User: The target is a putative pre-16S rRNA nuclease from Thermoleophilia bacterium.

Target sequence: MADDPAWSEGRVLALDFGAKRTGVAVSDPTGVVVRPLEIVPKANTSDGLRTISDLIIEHDVTHIVVGLPTGLGGDETKQTAQARSFAARLRQSVTIPVSLHDERFTSKLADYTRAVTGSVASRDSLAACHVLESWMEAQRT

Starting minibinder sequence: DEEEDKKKLRELRRIFRKRMKELKKKLAKADGEDKKKVVKEIYELKIEFGEKIEKIVDELRRIRRRRRRRRRRRRR

The structures and binding effects discussed here all come from computation, not measurement.

The first trial changes the binder with R13F and E51D. R13, in helix 1, rests against target T30 and V32, while E51, in helix 2, has no steady partner. What happens?

Expert: The pair ranks worse, so the start remains the working design. The variant has no reliable placement on the target. A rigid ring may fit that loop less well than flexible arginine, but the two changes cannot be separated.

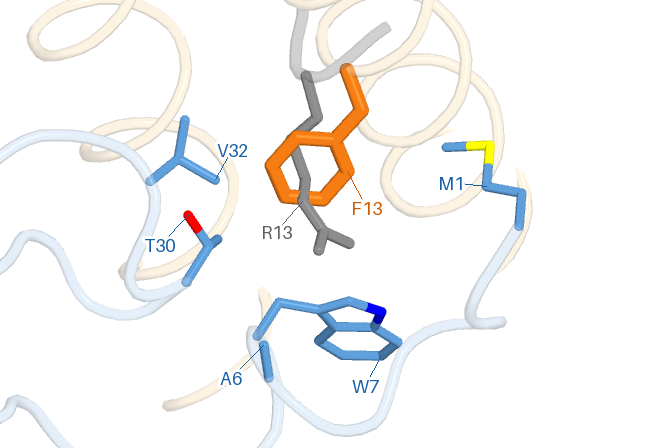
R13F is shown near target W7, T30 and V32, with the old side chain gray, the new one orange and target residues blue. Each close-up shows one of several predicted models, with close polar atoms joined by dashes; the text counts only contacts that most of the models share.

User: What about R10K and I47M, where neither original residue steadily touches the target?

Expert: The ranking is about level, and neither is kept. The replacements form no lasting contacts either, which probably explains the indifference.

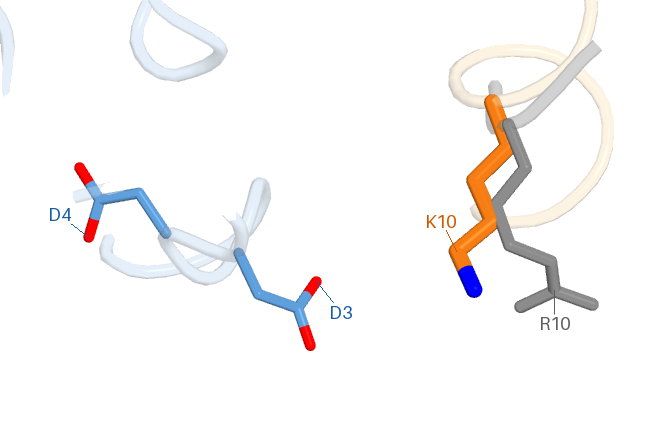
R10K is shown with target D3 and D4.

User: And R13N with V57M? R13 meets target T30 and V32, and V57, in helix 2, lies against target P29.

Expert: This is a predicted loss, and both are dropped. The binding mode becomes uncertain. Asparagine may be too short for the loop, or methionine too long beside the proline.

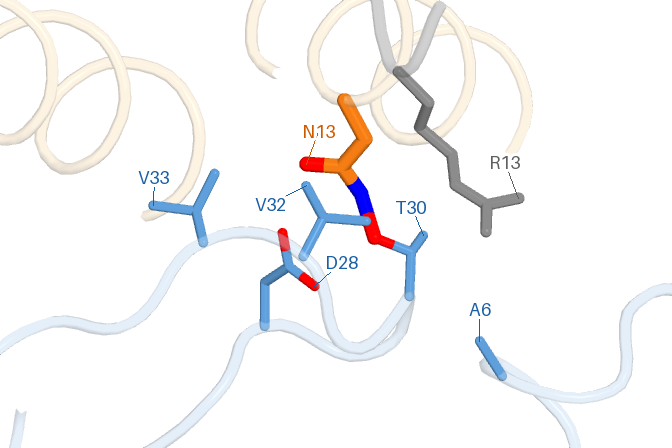
R13N is shown with target D28, T30, V32 and V33.

User: The next trial combines R10K, at a position free of steady contacts, with E54H. E54 forms a salt bridge with target R11.

Expert: That is predicted to weaken binding and is discarded. No dependable pose emerges. Since R10K appears harmless alongside I47M, suspicion falls on E54H, which removes the negative charge facing the target's arginine.

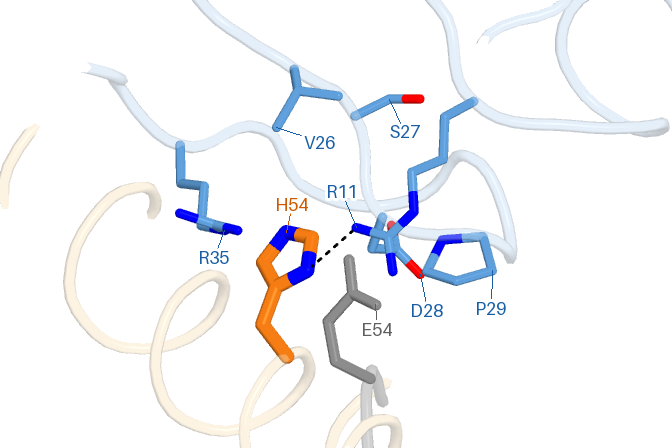
E54H is shown with target R11, D28, P29 and R35.

User: How do L9I and F49Y fare? L9, in helix 1, contacts target T30, and F49, in helix 2, only grazes target V33.

Expert: They are predicted to stabilize the complex, and both enter the working design. I9 now lies against target W7. Y49 hydrogen-bonds to target T30 while its ring covers V32 and V33. Binder K46 also gains target V33, binder E54 gains P29, and binder I53 trades D28 and V32 for T30. Tyrosine plausibly suits a loop offering both a polar threonine and greasy valines, though I9 may share the credit.

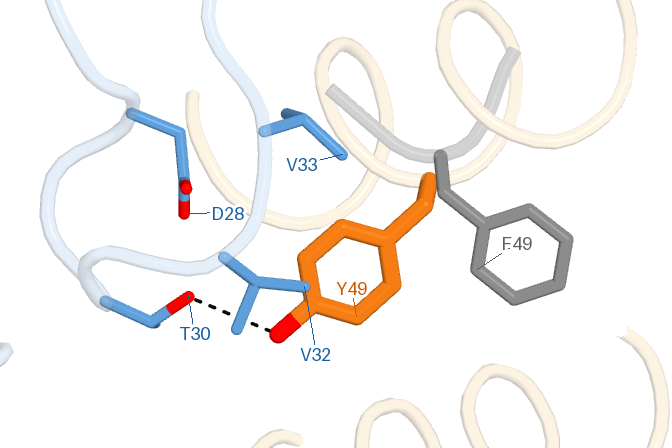
F49Y is shown with target D28, T30, V32 and V33.

User: What of Y43I and R61E? Y43 leans on target T113 and T117. R61 bridges to target D60 but sits near the like-charged target R11.

Expert: The result ranks far worse and is set aside, with no trustworthy pose. Glutamate would turn the attraction to target D60 into repulsion, and isoleucine gives up a polar ring beside the threonines. Either could matter.

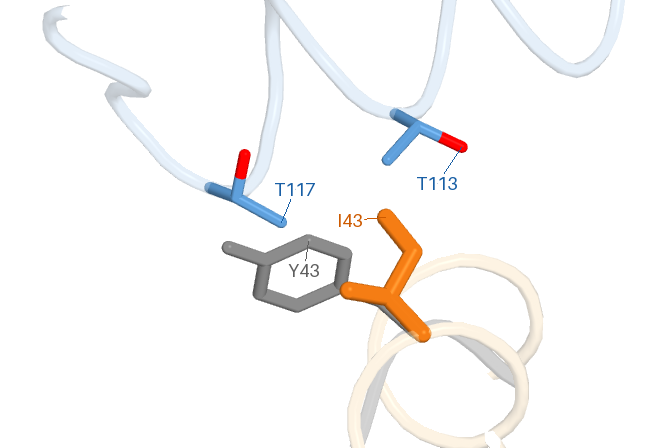
Y43I, laid onto the earlier design's pose, is shown with target T113 and T117.

User: Then come R13Q and I53L. R13 now only brushes target D4, T30 and V32, while I53 sits against target T30.

Expert: A much weaker binder is expected, so neither stays. The variant cannot be placed with confidence. Leucine branches farther from the backbone than isoleucine and may fit the loop poorly, but R13Q could also contribute.

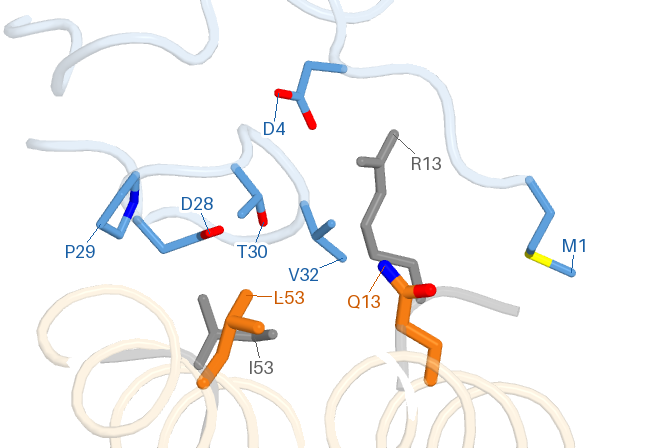
I53L and R13Q are shown with target D4, P29, T30 and V32.

User: What about Y43H and G50Y, both in helix 2? Y43 contacts target T113 and T117, and G50 makes only slight contact with target V33.

Expert: This is a predicted gain, and the working design takes both. H43 retains target T117. Y50 spreads across target S27, D28, V33, V34 and R35, and hydrogen-bonds to R11 and R35. Filling the space left by glycine is the likeliest explanation, although G50Y is not tested alone.

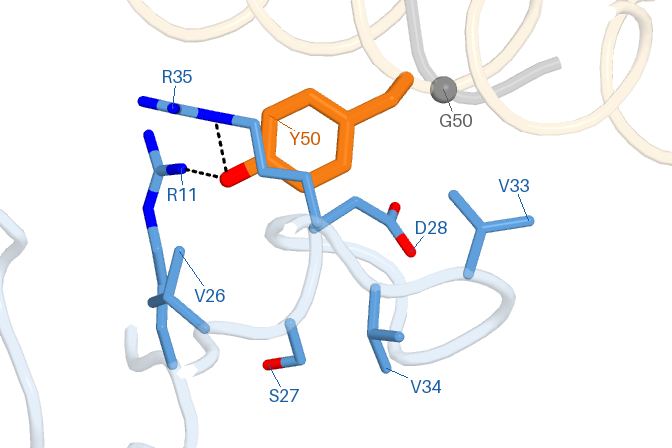
G50Y is shown with target R11, S27, D28, V33, V34 and R35.

User: Now K40R, I53P and D58S. K40 skims target V116 and T117, I53 rests on target P29 and T30, and D58 has no steady partner.

Expert: Together they are predicted to destabilize the complex greatly, and all are dropped. No reliable pose remains. Proline is the main suspect, because it breaks backbone hydrogen bonding and could distort helix 2 at the interface.

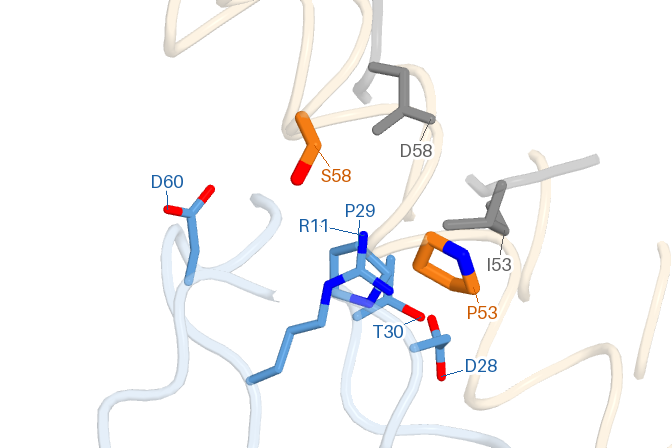
I53P and D58S, laid onto the earlier design's pose, are shown with target R11, P29, T30 and D60.

User: And F16D, K40S and R61Y? F16, in helix 1, covers target V32 and V33. K40 skims target V116 and T117, and R61 pairs with target D60, close to R11.

Expert: The predicted loss is large, so the working design stands. The variant's placement is uncertain. Aspartate would put a charge against two valines, and tyrosine cannot maintain the salt bridge, so there are at least two plausible causes.

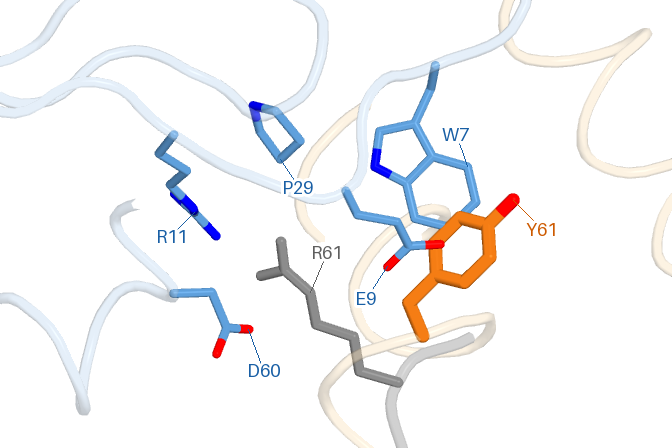
R61Y, laid onto the earlier design's pose, is shown with target W7, R11 and D60.

User: How about V57H and R61K? V57 touches target W7 and P29, and R61 still pairs with target D60 near R11.

Expert: These are predicted to strengthen binding and are carried forward. H57 lies against target P29. K61 preserves the D60 salt bridge without the close approach to R11, so reduced repulsion may help, though histidine's share is unknown. Two contacts disappear: binder R13's hydrogen bond to the backbone of target P5, and binder Y50's contact with target S27.

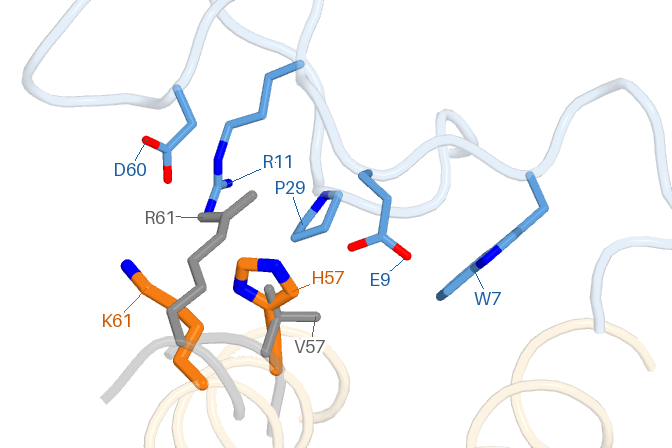
R61K and V57H are shown with target W7, R11, P29 and D60.

User: The next trial has I15T, R17H and E51D. I15 and E51 lack steady target contacts, and R17, in helix 1, grazes target D4.

Expert: The variant ranks better, and all three join the working design. T15 has no steady partner and H17 only brushes target V32, but D51 forms a salt bridge with target R35. Binder Y50 regains target S27, and binder H57 reaches target W7. The shorter acid may position its charge better. E51D also appears in the losing first trial, so R13F or the different background may account for that result.

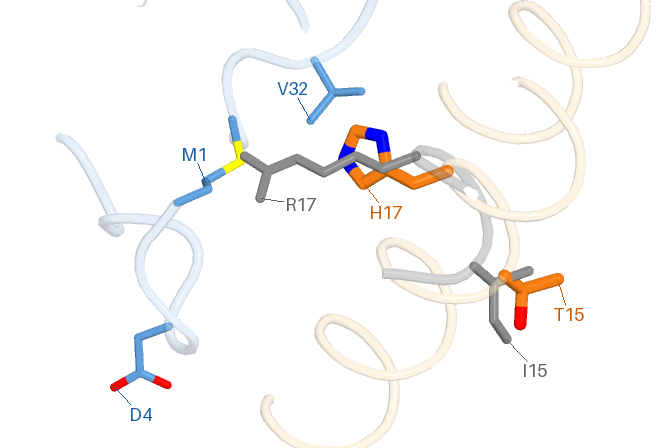
R17H and I15T are shown with target M1, D4 and V32.

User: What do R10K and R13K do? Both arginines lightly touch target D4, and R13 also grazes target V32.

Expert: Predicted binding is essentially unchanged, and neither is adopted. K10 has no steady contact, while K13 settles against target A6 and V32. Lysine keeps the charge and flexibility, which may be why it is tolerated.

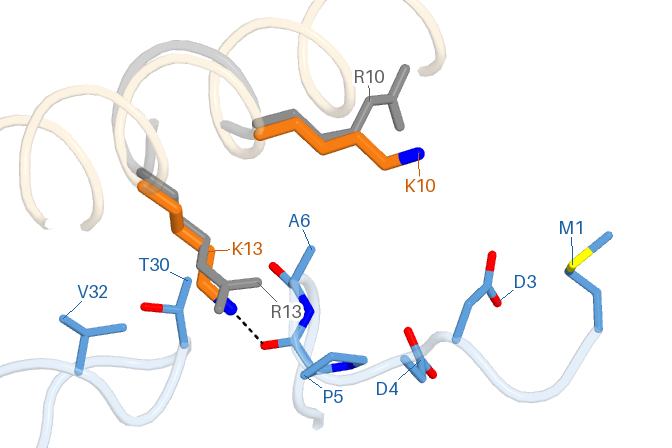
R13K and R10K are shown with target D4, A6 and V32.

User: And R10G with R72G? R10 brushes target D4, and R72, late in helix 2, has no steady partner.

Expert: They rank about the same and are not kept. Neither glycine holds a target contact, and binder H57 loses target W7. Both arginines appear dispensable for the interface.

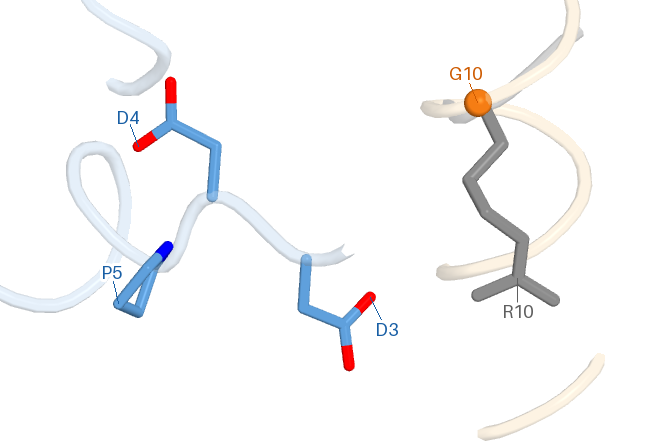
R10G is shown with target D3, D4 and P5.

User: What about I47G and I53V? I47 just reaches target R35, and I53 lies on target P29 and T30.

Expert: There is no clear predicted gain or loss, so the working design stays. V53 keeps both contacts, perhaps because valine branches like isoleucine. The backbone of G47 hydrogen-bonds to target R35, while binder Y50 loses target S27.

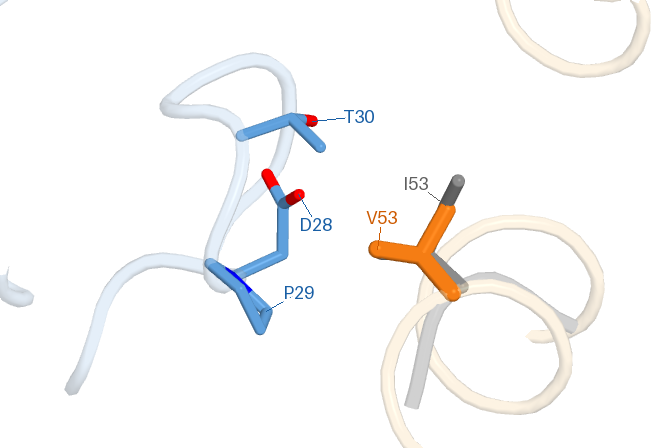
I53V is shown with target D28, P29 and T30.

User: Suppose I47G comes with R13M instead. I47 grazes target R35, and R13 grazes target D4 and V32.

Expert: Again the ranking holds steady, and neither is retained. G47 makes the same backbone bond, and binder Y50 again loses target S27. M13 lightly touches target T30 and V32, suggesting that a long, flexible side chain suffices here without a charge.

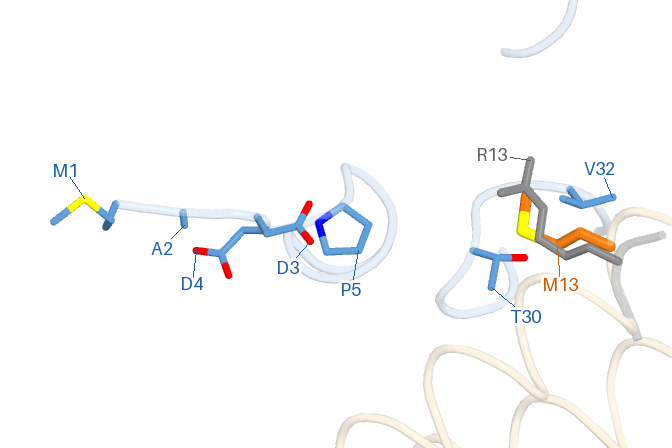
R13M is shown with target D4, T30 and V32.

User: How do K6I, H17L and E54Y fare? K6, in helix 1, brushes target W7, H17 brushes target V32, and E54 bridges to target R11.

Expert: This is expected to be a far weaker binder and is dropped. I6 sits against target W7, L17 still grazes V32, and binder K40 gains target T117. However, Y54 hardly reaches target R11, and binder Y50 loses target S27 and V34. The missing salt bridge is the likeliest cause, consistent with E54H.

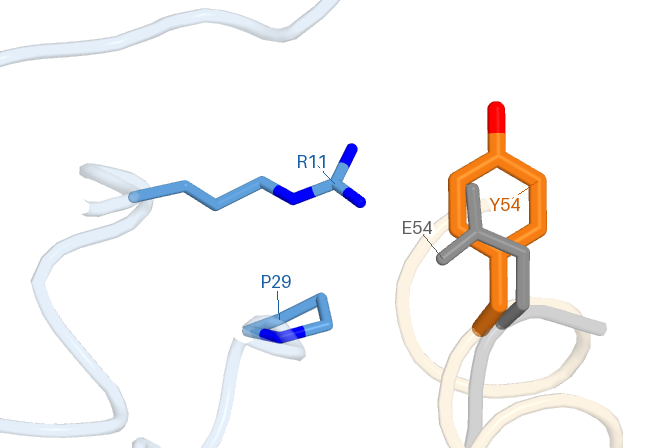
E54Y is shown with target R11 and P29.

User: What about F16L and Y50F? F16 covers target V32 and V33. Y50 hydrogen-bonds to target R11 and lies across S27, D28, V33, V34 and R35.

Expert: They are predicted to weaken binding sharply, and neither is kept. F50 retains the ring contacts but lacks the hydroxyl for target R11, and L16 reaches only target V32. Binder Y49 loses its hold on target T30, V32 and V33, although binder I53 gains target D28. Both the hydroxyl and the larger side chain at binder position 16 may matter, but this trial cannot apportion the loss.

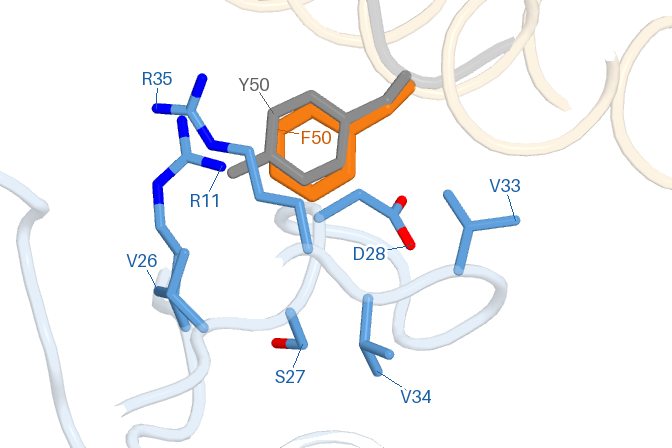
Y50F is shown with target R11, S27, D28, V33, V34 and R35.

User: Which design is best overall?

Expert: The working design from trial 12, carrying L9I, I15T, R17H, Y43H, F49Y, G50Y, E51D, V57H and R61K. It ranks far better than the start, and its predicted interface is confident.

Final sequence: DEEEDKKKIRELRRTFHKRMKELKKKLAKADGEDKKKVVKEIHELKIEYYDKIEKIHDELKRIRRRRRRRRRRRRR

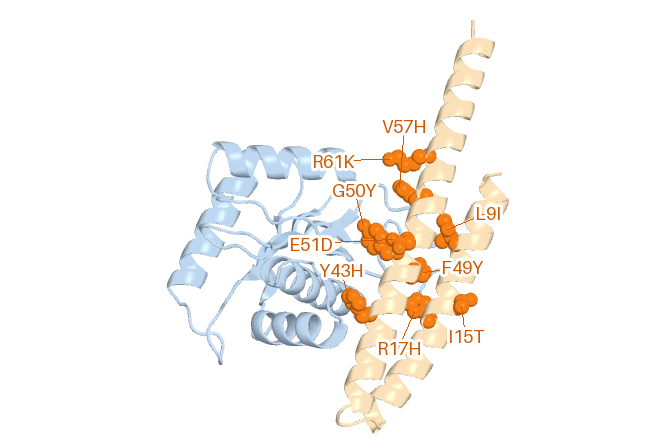
The final complex shows the target in pale blue, the binder in pale orange and the side chains that differ from the start as orange spheres.

User: What does this target want from a binder?

Expert: The predictions favor aromatic coverage of the target's S27 to R35 stretch. Binder F16 and Y49 cover the valines, while the hydroxyls of binder Y49 and Y50 bond to target T30 and R11, respectively. Isoleucine or valine suits binder position 53, against target P29 and T30.

Around that core, they favor complementary charges: binder E54 with target R11, binder D51 with target R35, binder K61 with target D60, and binder K46 with target E133. At the edges, binder I9, H57 and L60 meet target W7, while binder K36, V39 and H43 rest along the target helix bearing Y112, V116 and T117.

Binder positions 10, 47 and 72 look tolerant, and position 13 accepts long, flexible side chains. With the caveat that every trial combines changes, the predictions argue against removing the acid at binder position 54 or the positive charge at 61, shrinking or charging F16, stripping Y50's hydroxyl, or placing leucine or proline at 53.